The target was a PIN domain-containing protein from Candidatus Pacearchaeota. Its site was a mostly helical surface, edged by loops and a strand, where nonpolar side chains lay among charged ones.

Target sequence: MLILPDTNFLIYLVKQKLFYQLDLFSPNYKFIVLDKIEEELEKLAVKNDNAKVVLSVLDTMKKDKIISIVKVEGKADNAIIKTAEKHKTENFAVATLDKELINRLKKIHVKIIIIRARKKLEYF

The starting design, a helical minibinder of 88 residues: NRDERLLATLRRHALAQLLLALLDGEEVTEEDVREEMKELFQFLIKNNPSYREYREDPEAYRRILRRIDPSVKRLYEEIERIAERIRQ

Predicted structure:
């Protein structure tokens, strides 16, 4: 499964110690991370330890070749929608907690991974 | 290459958990790395049907354990290196 996580989803995974649940959900997952999301994490990492840990985890995933960094133009949410449209016929999901983004993804029939009750990854 | 995917998962989990602990001011040792990897391994084979063979076949189980031990020192050193870089 290809998973496109947004910034807040990644930070929440680390903060709540839920990263292992990705393997329960999809044991062969790979990430697609937009360059703008990596940049946002780098800015947050100046003062946010959870963001620092996220970046370190992404680095290990780069070494394991289970992550692709995709260069995109424009605002992050629009780029997520555009990227999701390219992959929606594949085994693909967007991982997000953003209600506005969830509503937009529903309109284009993209699978969505959420965190329910602050402890469980689920499809929306 | 199923063993390698499982081992990579164990390493990523241990890195994330123990790096965060270290940044919070806790002490982290090689034994903590070993225990974190072993605990997740036992949790996954109990709770994930995709890994059931490791629970049911003692040789498959022991094969993973033999691979955890050599990776512990390297992963511990990586965690320490990352923490040192962050503190700069």
């Amino acid at each position: 499964m290809l998973i496109l996580p947004d910034t807040n989803f990644l930070i929440y995974l680390v903060k709540q110690k839920l990263f292992y649940q990705l393997d329960l959900f999809s044991p062969n997952y790979k990430f697609i991370v937009l360059d703008k999301i990596e940049e946002e994490l780098e800015k947050l990492a100046v003062k946010n330890d959870n963001a620092k840990v996220v970046l370190s985890v992404l680095d290990t995933m780069k070494k394991d070749k289970i992550i692709s960094i995709v260069k995109v133009e424009g605002k992050a949410d629009n780029a997520i929608i555009k990227t999701a449209e390219k992959h929606k016929t594949e085994n693909f999901a967007v991982a997000t907690l953003d209600k506005e983004l969830i509503n937009r993804l529903k309109k284009i029939h993209v699978k969505i991974i959420i965190i329910r009750a602050r402890k469980k990854l689920e499809y929306f | 290459n199923r063993d390698e995917r499982l081992l990579a998962t164990l390493r990523r989990h241990a890195l994330a958990q123990l790096l965060l602990a270290l940044l919070d001011g806790e002490e982290v040792t090689e034994e903590d790395v070993r225990e974190e990897m072993k605990e997740l391994f036992q949790f996954l084979i109990k709770n994930n049907p995709s890994y059931r063979e490791y629970r049911e076949d003692p040789e498959a189980y022991r094969r993973i354990l033999r691979r955890i031990d050599p990776s512990v020192k390297r992963l511990y050193e990586e965690i320490e290196r990352i923490a040192e870089r962050i503190r700069q």

Every structure and outcome here was computed, so each verdict reflects a model's view of the interface and no laboratory measurement. Each round altered the baseline, the best design up to that point, and its substitutions were carried forward only if they improved on it.

The first round tested T9→D + L20→D, both in the binder's first helix. T9 had hydrogen-bonded to the target's D23, and L20 had rested on the target's V53. The result was a large predicted loss. The model could no longer place the binder with confidence. Plausibly, one new carboxylate was repelled by D23 and the other was ill suited to a nonpolar patch.

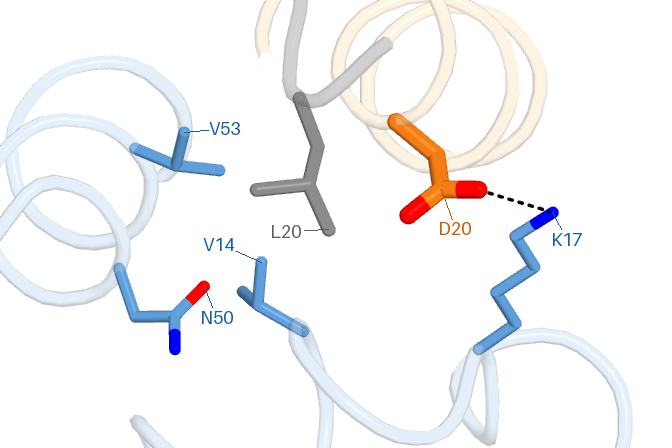
L20→D beside the target's V14, K17, N50 and V53, with the old side chain gray, the new one orange and target residues blue. Here and below, any dashes link polar atoms that lie close in one sampled model; the text follows the consensus of the predictions, so the two can differ.

Round two combined R12→K + F43→M. The binder's R12, in the first helix, had formed a salt bridge with the target's D64, while F43, in the second, lay against the target's Y20 and L24. Predicted affinity fell. Lysine paired with the target's D23 instead, and methionine kept Y20 but lost L24, perhaps because a flexible chain covered that surface less well than a ring.

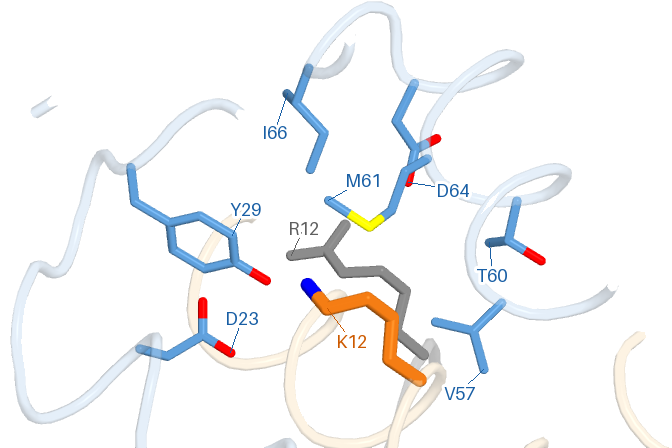
R12→K among the target's D23, Y29, M61 and D64.

In round three, H13→N + N47→Q replaced a histidine that lay against the target's Y20 and a second-helix asparagine with no lasting contact. The design was predicted to bind better and became the baseline. N13 still met Y20 and added hydrogen bonds to its backbone and to the target's D23, whereas Q47 only grazed the target's L24. The binder's R12 also reached the target's D23, Y29 and V57. This richer polar network probably outweighed some packing lost elsewhere.

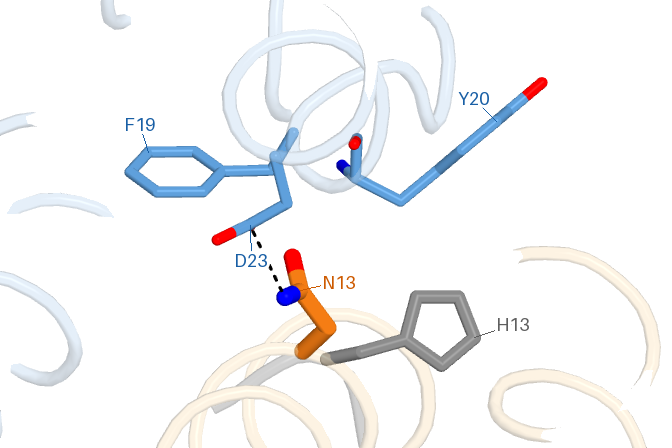
H13→N beside the target's F19, Y20 and D23.

Round four, L19→V + L44→I, changed leucines that contacted the target's V53 and L24, respectively. The predicted effect was strongly negative. The shorter valine hardly reached V53, although isoleucine still met L24. Lost reach may have mattered, as may the poorer fit of β-branched residues in helices.

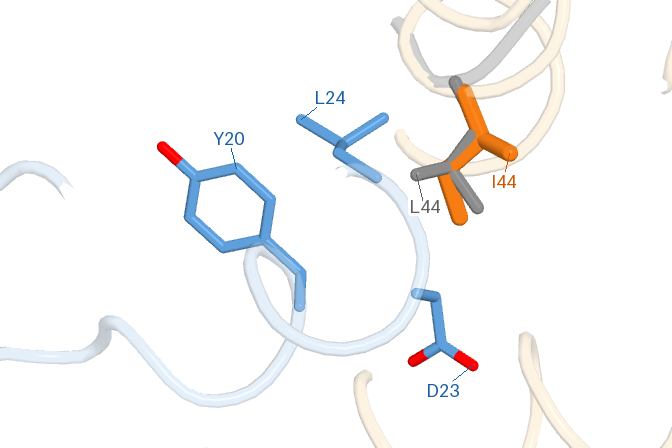
L44→I near the target's Y20, D23 and L24.

Round five paired A8→V + L40→Q, at binder positions that had only brushed the target's D64 and Y20, respectively. Predicted affinity dropped sharply. Valine pressed against D64 and glutamine stayed marginal, while the binder's F43 lost the target's L24 and its E78 lost a salt bridge to the target's K63. A nonpolar group crowding a carboxylate, or a polar one replacing leucine, could have unsettled the fit.

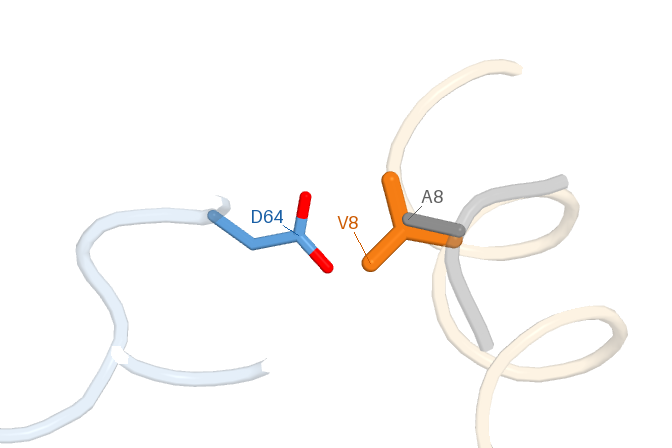
A8→V next to the target's D64.

N13→Y + Q47→W followed in round six. N13 had hydrogen-bonded to the target's Y20 backbone and D23, and Q47 had skimmed the target's L24. This variant was expected to be a weaker binder. Tyrosine spread over the target's F19, Y20 and D23 and bonded to Y29, and tryptophan settled on L24. However, the asparagine's bonds vanished, as did those from the binder's R12 to D23 and Y29, suggesting that added bulk did not repay the disrupted network.

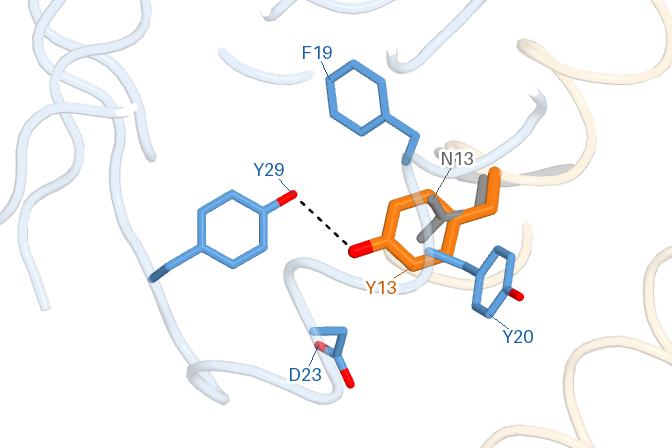
N13→Y among the target's F19, Y20, D23 and Y29.

Round seven made F43→M + L44→W + N48→L. F43 had covered the target's Y20 and L24, L44 had touched L24, and the loop residue N48 had bonded to the target's backbone at D23 and L24. A large predicted loss followed. Methionine again gave up L24, tryptophan lay across Y20, D23 and L24, and leucine traded the hydrogen bonds for packing on L24. The patch may have been overcrowded, but no single cause could be separated.

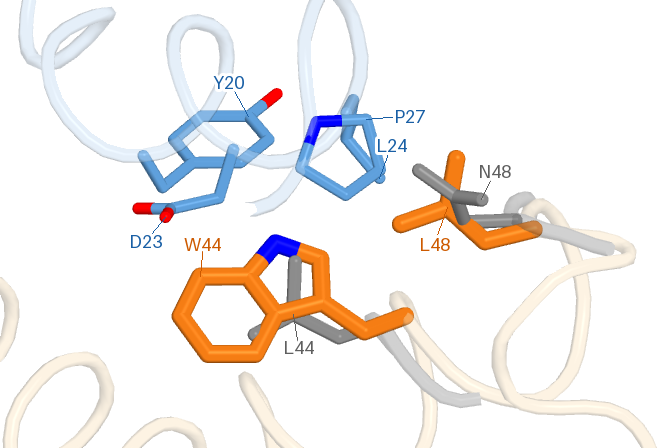
N48→L and L44→W near the target's Y20, D23, L24 and P27.

Round eight introduced R12→E + A16→V. The arginine had bridged the target's D23 and D64, bonded to Y29 and lain on V57 and M61; the alanine had been in faint contact with the target's V53 and V57. The design was predicted to bind much worse. Glutamate kept Y29 and M61 but lost the salt bridges and put negative charge near D64, a likely source of repulsion. Valine met the target's V14 and F19.

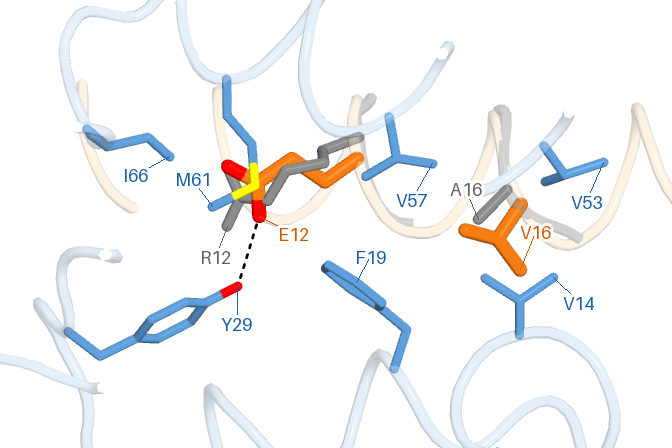
R12→E and A16→V with the target's V14, F19, Y29, V57 and M61.

In round nine, A8→V + Y51→F altered the alanine at the fringe of the target's D64 and a loop tyrosine resting on the target's P27. Predicted affinity fell steeply. Valine again pushed against D64, phenylalanine held no stable contact, and the binder's L44 left the target's L24. Either crowding at D64 or a loosened loop could have been responsible.

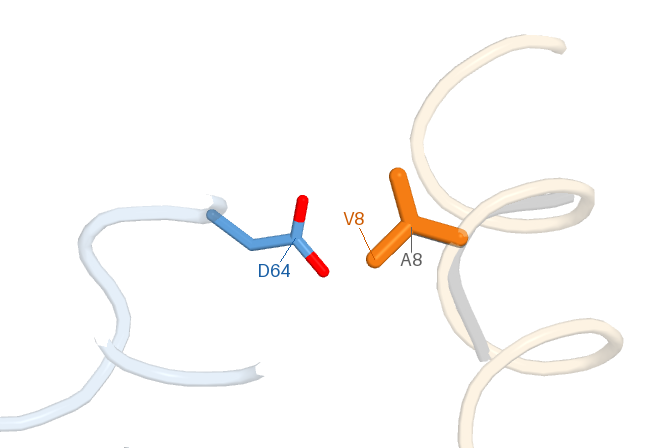
A8→V facing the target's D64.

Round ten tried Q17→Y + L23→N in the first helix. Q17 had lightly touched the target's K17 and Y20, and L23 had lain against the target's D49. The outcome was a large predicted loss. Tyrosine leaned on K17 and asparagine remained on D49, so the contacts offered little explanation.

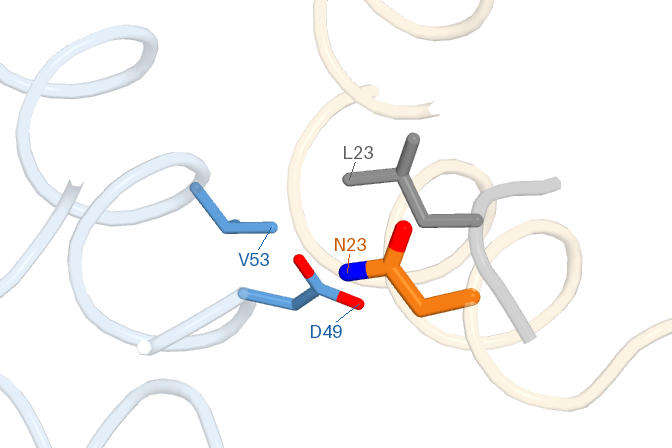
L23→N beside the target's D49 and V53.

Round eleven brought together A16→V + N48→L. A16 had sat at the edge of the target's V53 and V57, and N48 had bonded to the target's backbone at D23 and L24. The variant was expected to be a far weaker binder. The binder shifted on the target, and neither new residue kept a steady contact. Larger nonpolar groups may have been hard to accommodate in the original orientation.

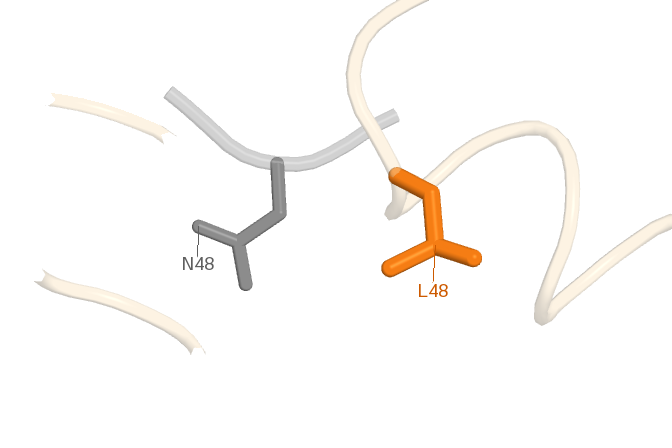
N48→L, with the old binder laid onto the new pose and no target residue close enough to be drawn.

Round twelve, N48→S + P70→A, changed the same backbone-bonding asparagine and a fourth-helix proline with no regular target contact. The predicted effect was positive, and both substitutions entered the baseline. Serine merely brushed the target's L24 and P27, alanine stayed off the interface, and the binder's L40 regained its packing on the target's Y20. The asparagine's hydrogen bonds thus appeared dispensable. A smaller loop residue or a more regular helix might have helped, though the contacts did not settle which.

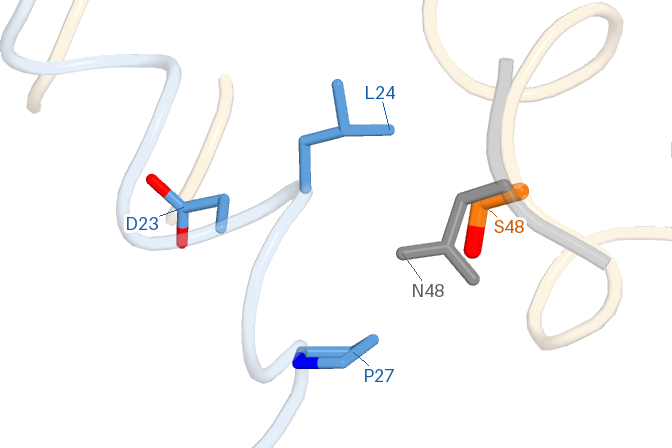
N48→S near the target's D23, L24 and P27.

Round thirteen tested R12→I + A16→Q. R12 had paired with the target's D23 and D64 and lain along V57 and M61, while A16 scarcely reached the target's V53 and V57. Predicted affinity declined. Isoleucine retained only M61. Glutamine contacted the target's V14, K17 and F19, bonding to the F19 backbone, but the binder's N13 lost the target's Y20. The new contacts apparently could not make up for these losses.

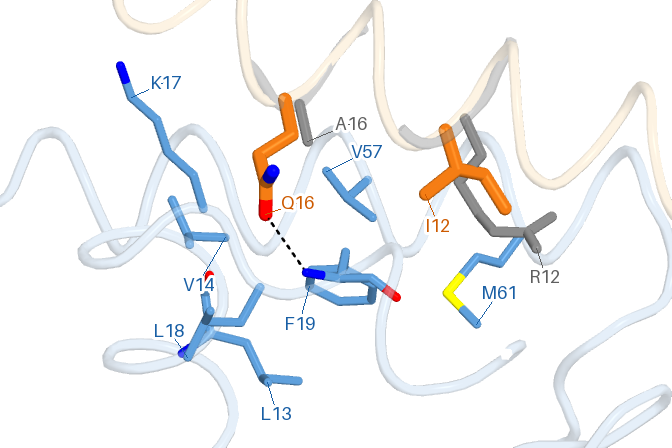
R12→I and A16→Q among the target's V14, K17, F19, V57 and M61.

In round fourteen, R12→K + Q47→K replaced the arginine spanning the target's D23 and D64 and the glutamine bordering the target's L24. Predicted binding was essentially unchanged, and the baseline stood. K12 kept the D23 salt bridge and lay against the target's F19, Y29 and M61, while K47 remained peripheral. A long cation seemed adequate here even without D64, which hinted that F43→M had contributed to the predicted loss in round two, although the backgrounds differed.

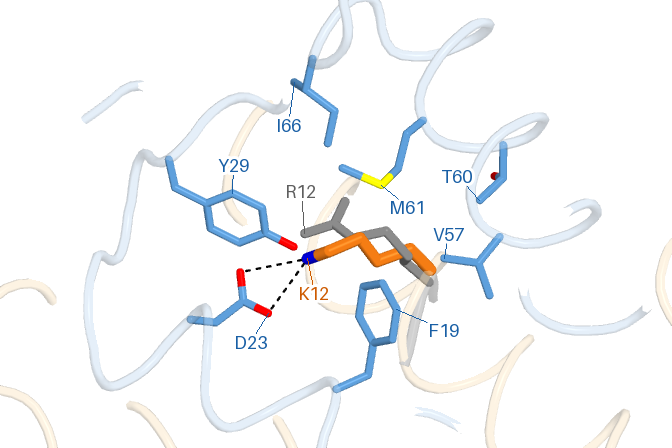
R12→K beside the target's F19, D23, Y29 and M61.

Round fifteen applied A8→V + R12→Y + Y51→W. On the target, A8 had grazed D64, R12 had bridged D23 and D64, and Y51 had rested on P27. The design was predicted to bind worse. Valine met D64, tryptophan covered D23 and P27, and tyrosine bonded to D23 and Y29 amid broad nonpolar packing. That packing may have been a poor exchange for positive charge, though the valine had also appeared in earlier predicted losses.

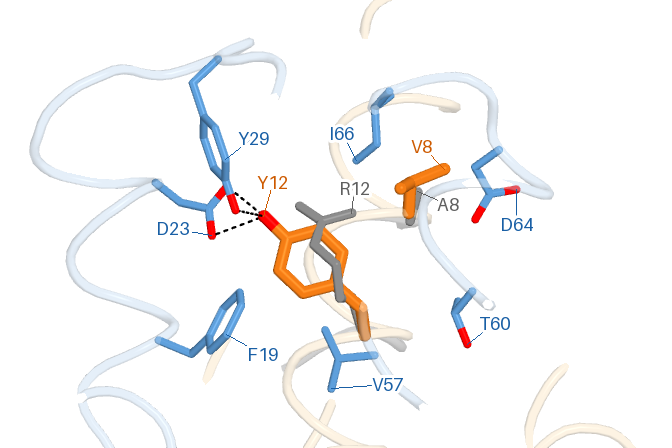
R12→Y and A8→V with the target's F19, D23, Y29, V57 and D64.

Round sixteen joined R12→Q + I86→M, altering the salt-bridging arginine and an isoleucine in the fourth helix that contacted the target's K52. Predicted affinity fell a long way. Methionine preserved the K52 contact. Glutamine touched the target's M61 and hydrogen-bonded to D64, but the salt bridges were gone and the binder's N13 lost the target's Y20. Removal of the charge again seemed the likelier cause.

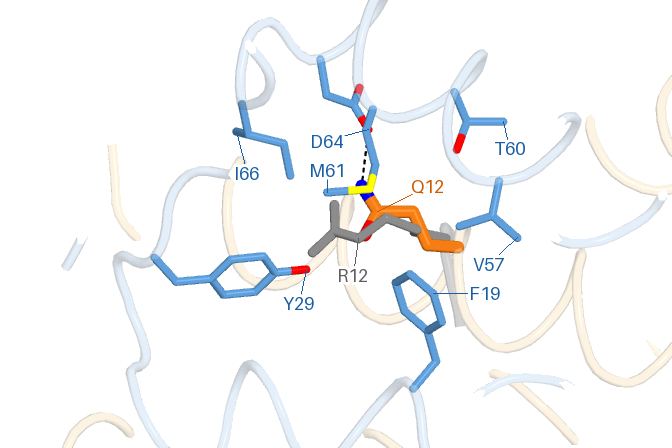
R12→Q near the target's Y29, V57, M61 and D64.

Round seventeen made L20→Y + Q47→E. L20 had nestled against the target's V14 and V53, and Q47 had barely reached the target's L24. The predicted effect was heavily negative. Tyrosine left both valines for the target's K17, while glutamate stayed at the margin. The ring was probably too large for the space that leucine had filled.

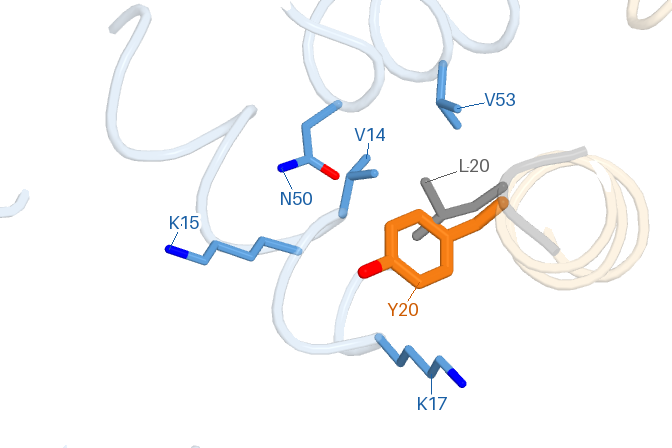
L20→Y among the target's V14, K17, N50 and V53.

Round eighteen combined R5→H + D24→Q + S50→E. In the binder's first helix, R5 had hydrogen-bonded to the target's N28 and D24 had sat near the like-charged target residue D49; in the loop, S50 had touched the target's P27. The result was a predicted gain, and all three were kept. Histidine bonded to the P27 backbone, glutamate retained P27 and took over bonding to N28, and glutamine made no lasting contact, while the binder's T9 lost its hydrogen bond to the target's D23. Relief of repulsion and the new bonds were both plausible contributors.

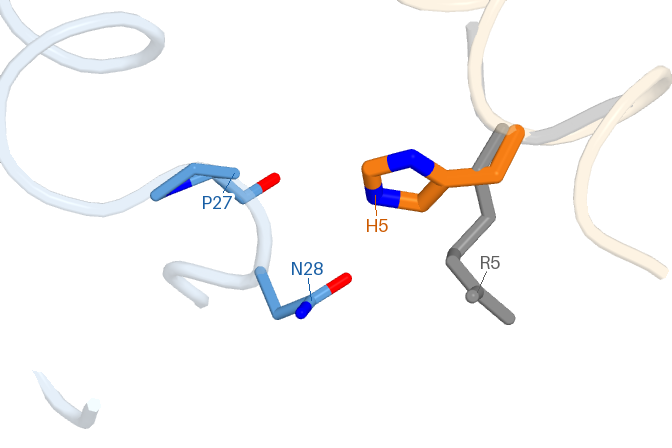
R5→H beside the target's P27 and N28.

That design was the best overall. It carried R5→H + H13→N + D24→Q + N47→Q + N48→S + S50→E + P70→A, had a confidently modelled interface, and was predicted to bind far better than the start.

Final sequence: NRDEHLLATLRRNALAQLLLALLQGEEVTEEDVREEMKELFQFLIKQSPEYREYREDPEAYRRILRRIDASVKRLYEEIERIAERIRQ

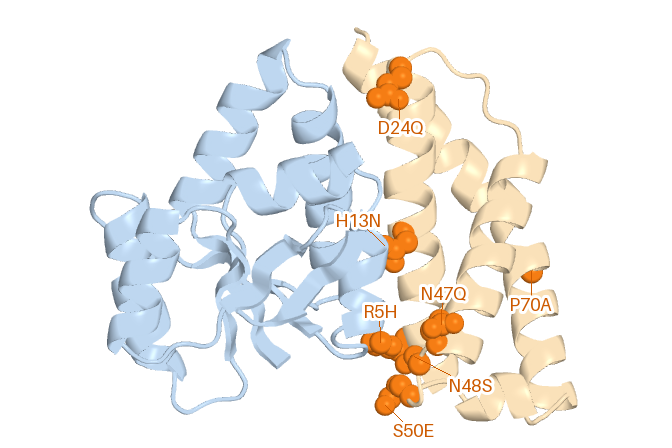
The whole final complex, with the target pale blue, the binder pale orange and side chains that differ from the start as orange spheres.

Because substitutions always came in groups, the preferences of single positions remained inferences. The predictions favored a long, positively charged side chain at binder position 12, between the target's D23 and D64, and a compact amide at 13 bonding to D23 and the Y20 backbone. They favored keeping leucines at 19 and 20 over the target's V53 and V14, with L40 and F43 covering its Y20 and L24. At the rim, the best design placed H5, E50 and Y51 around the target's P27 and N28, and a neutral residue at 24 near its D49.

The predictions disfavored acidic residues facing the target's carboxylates, aspartate or tyrosine at binder position 20, methionine at 43, leucine at 48, and anything tried that was larger than alanine at 8 or 16. Extra contact from large aromatic rings repeatedly failed to yield a predicted gain; the modelled site preferred matched charges and side chains sized to the space available.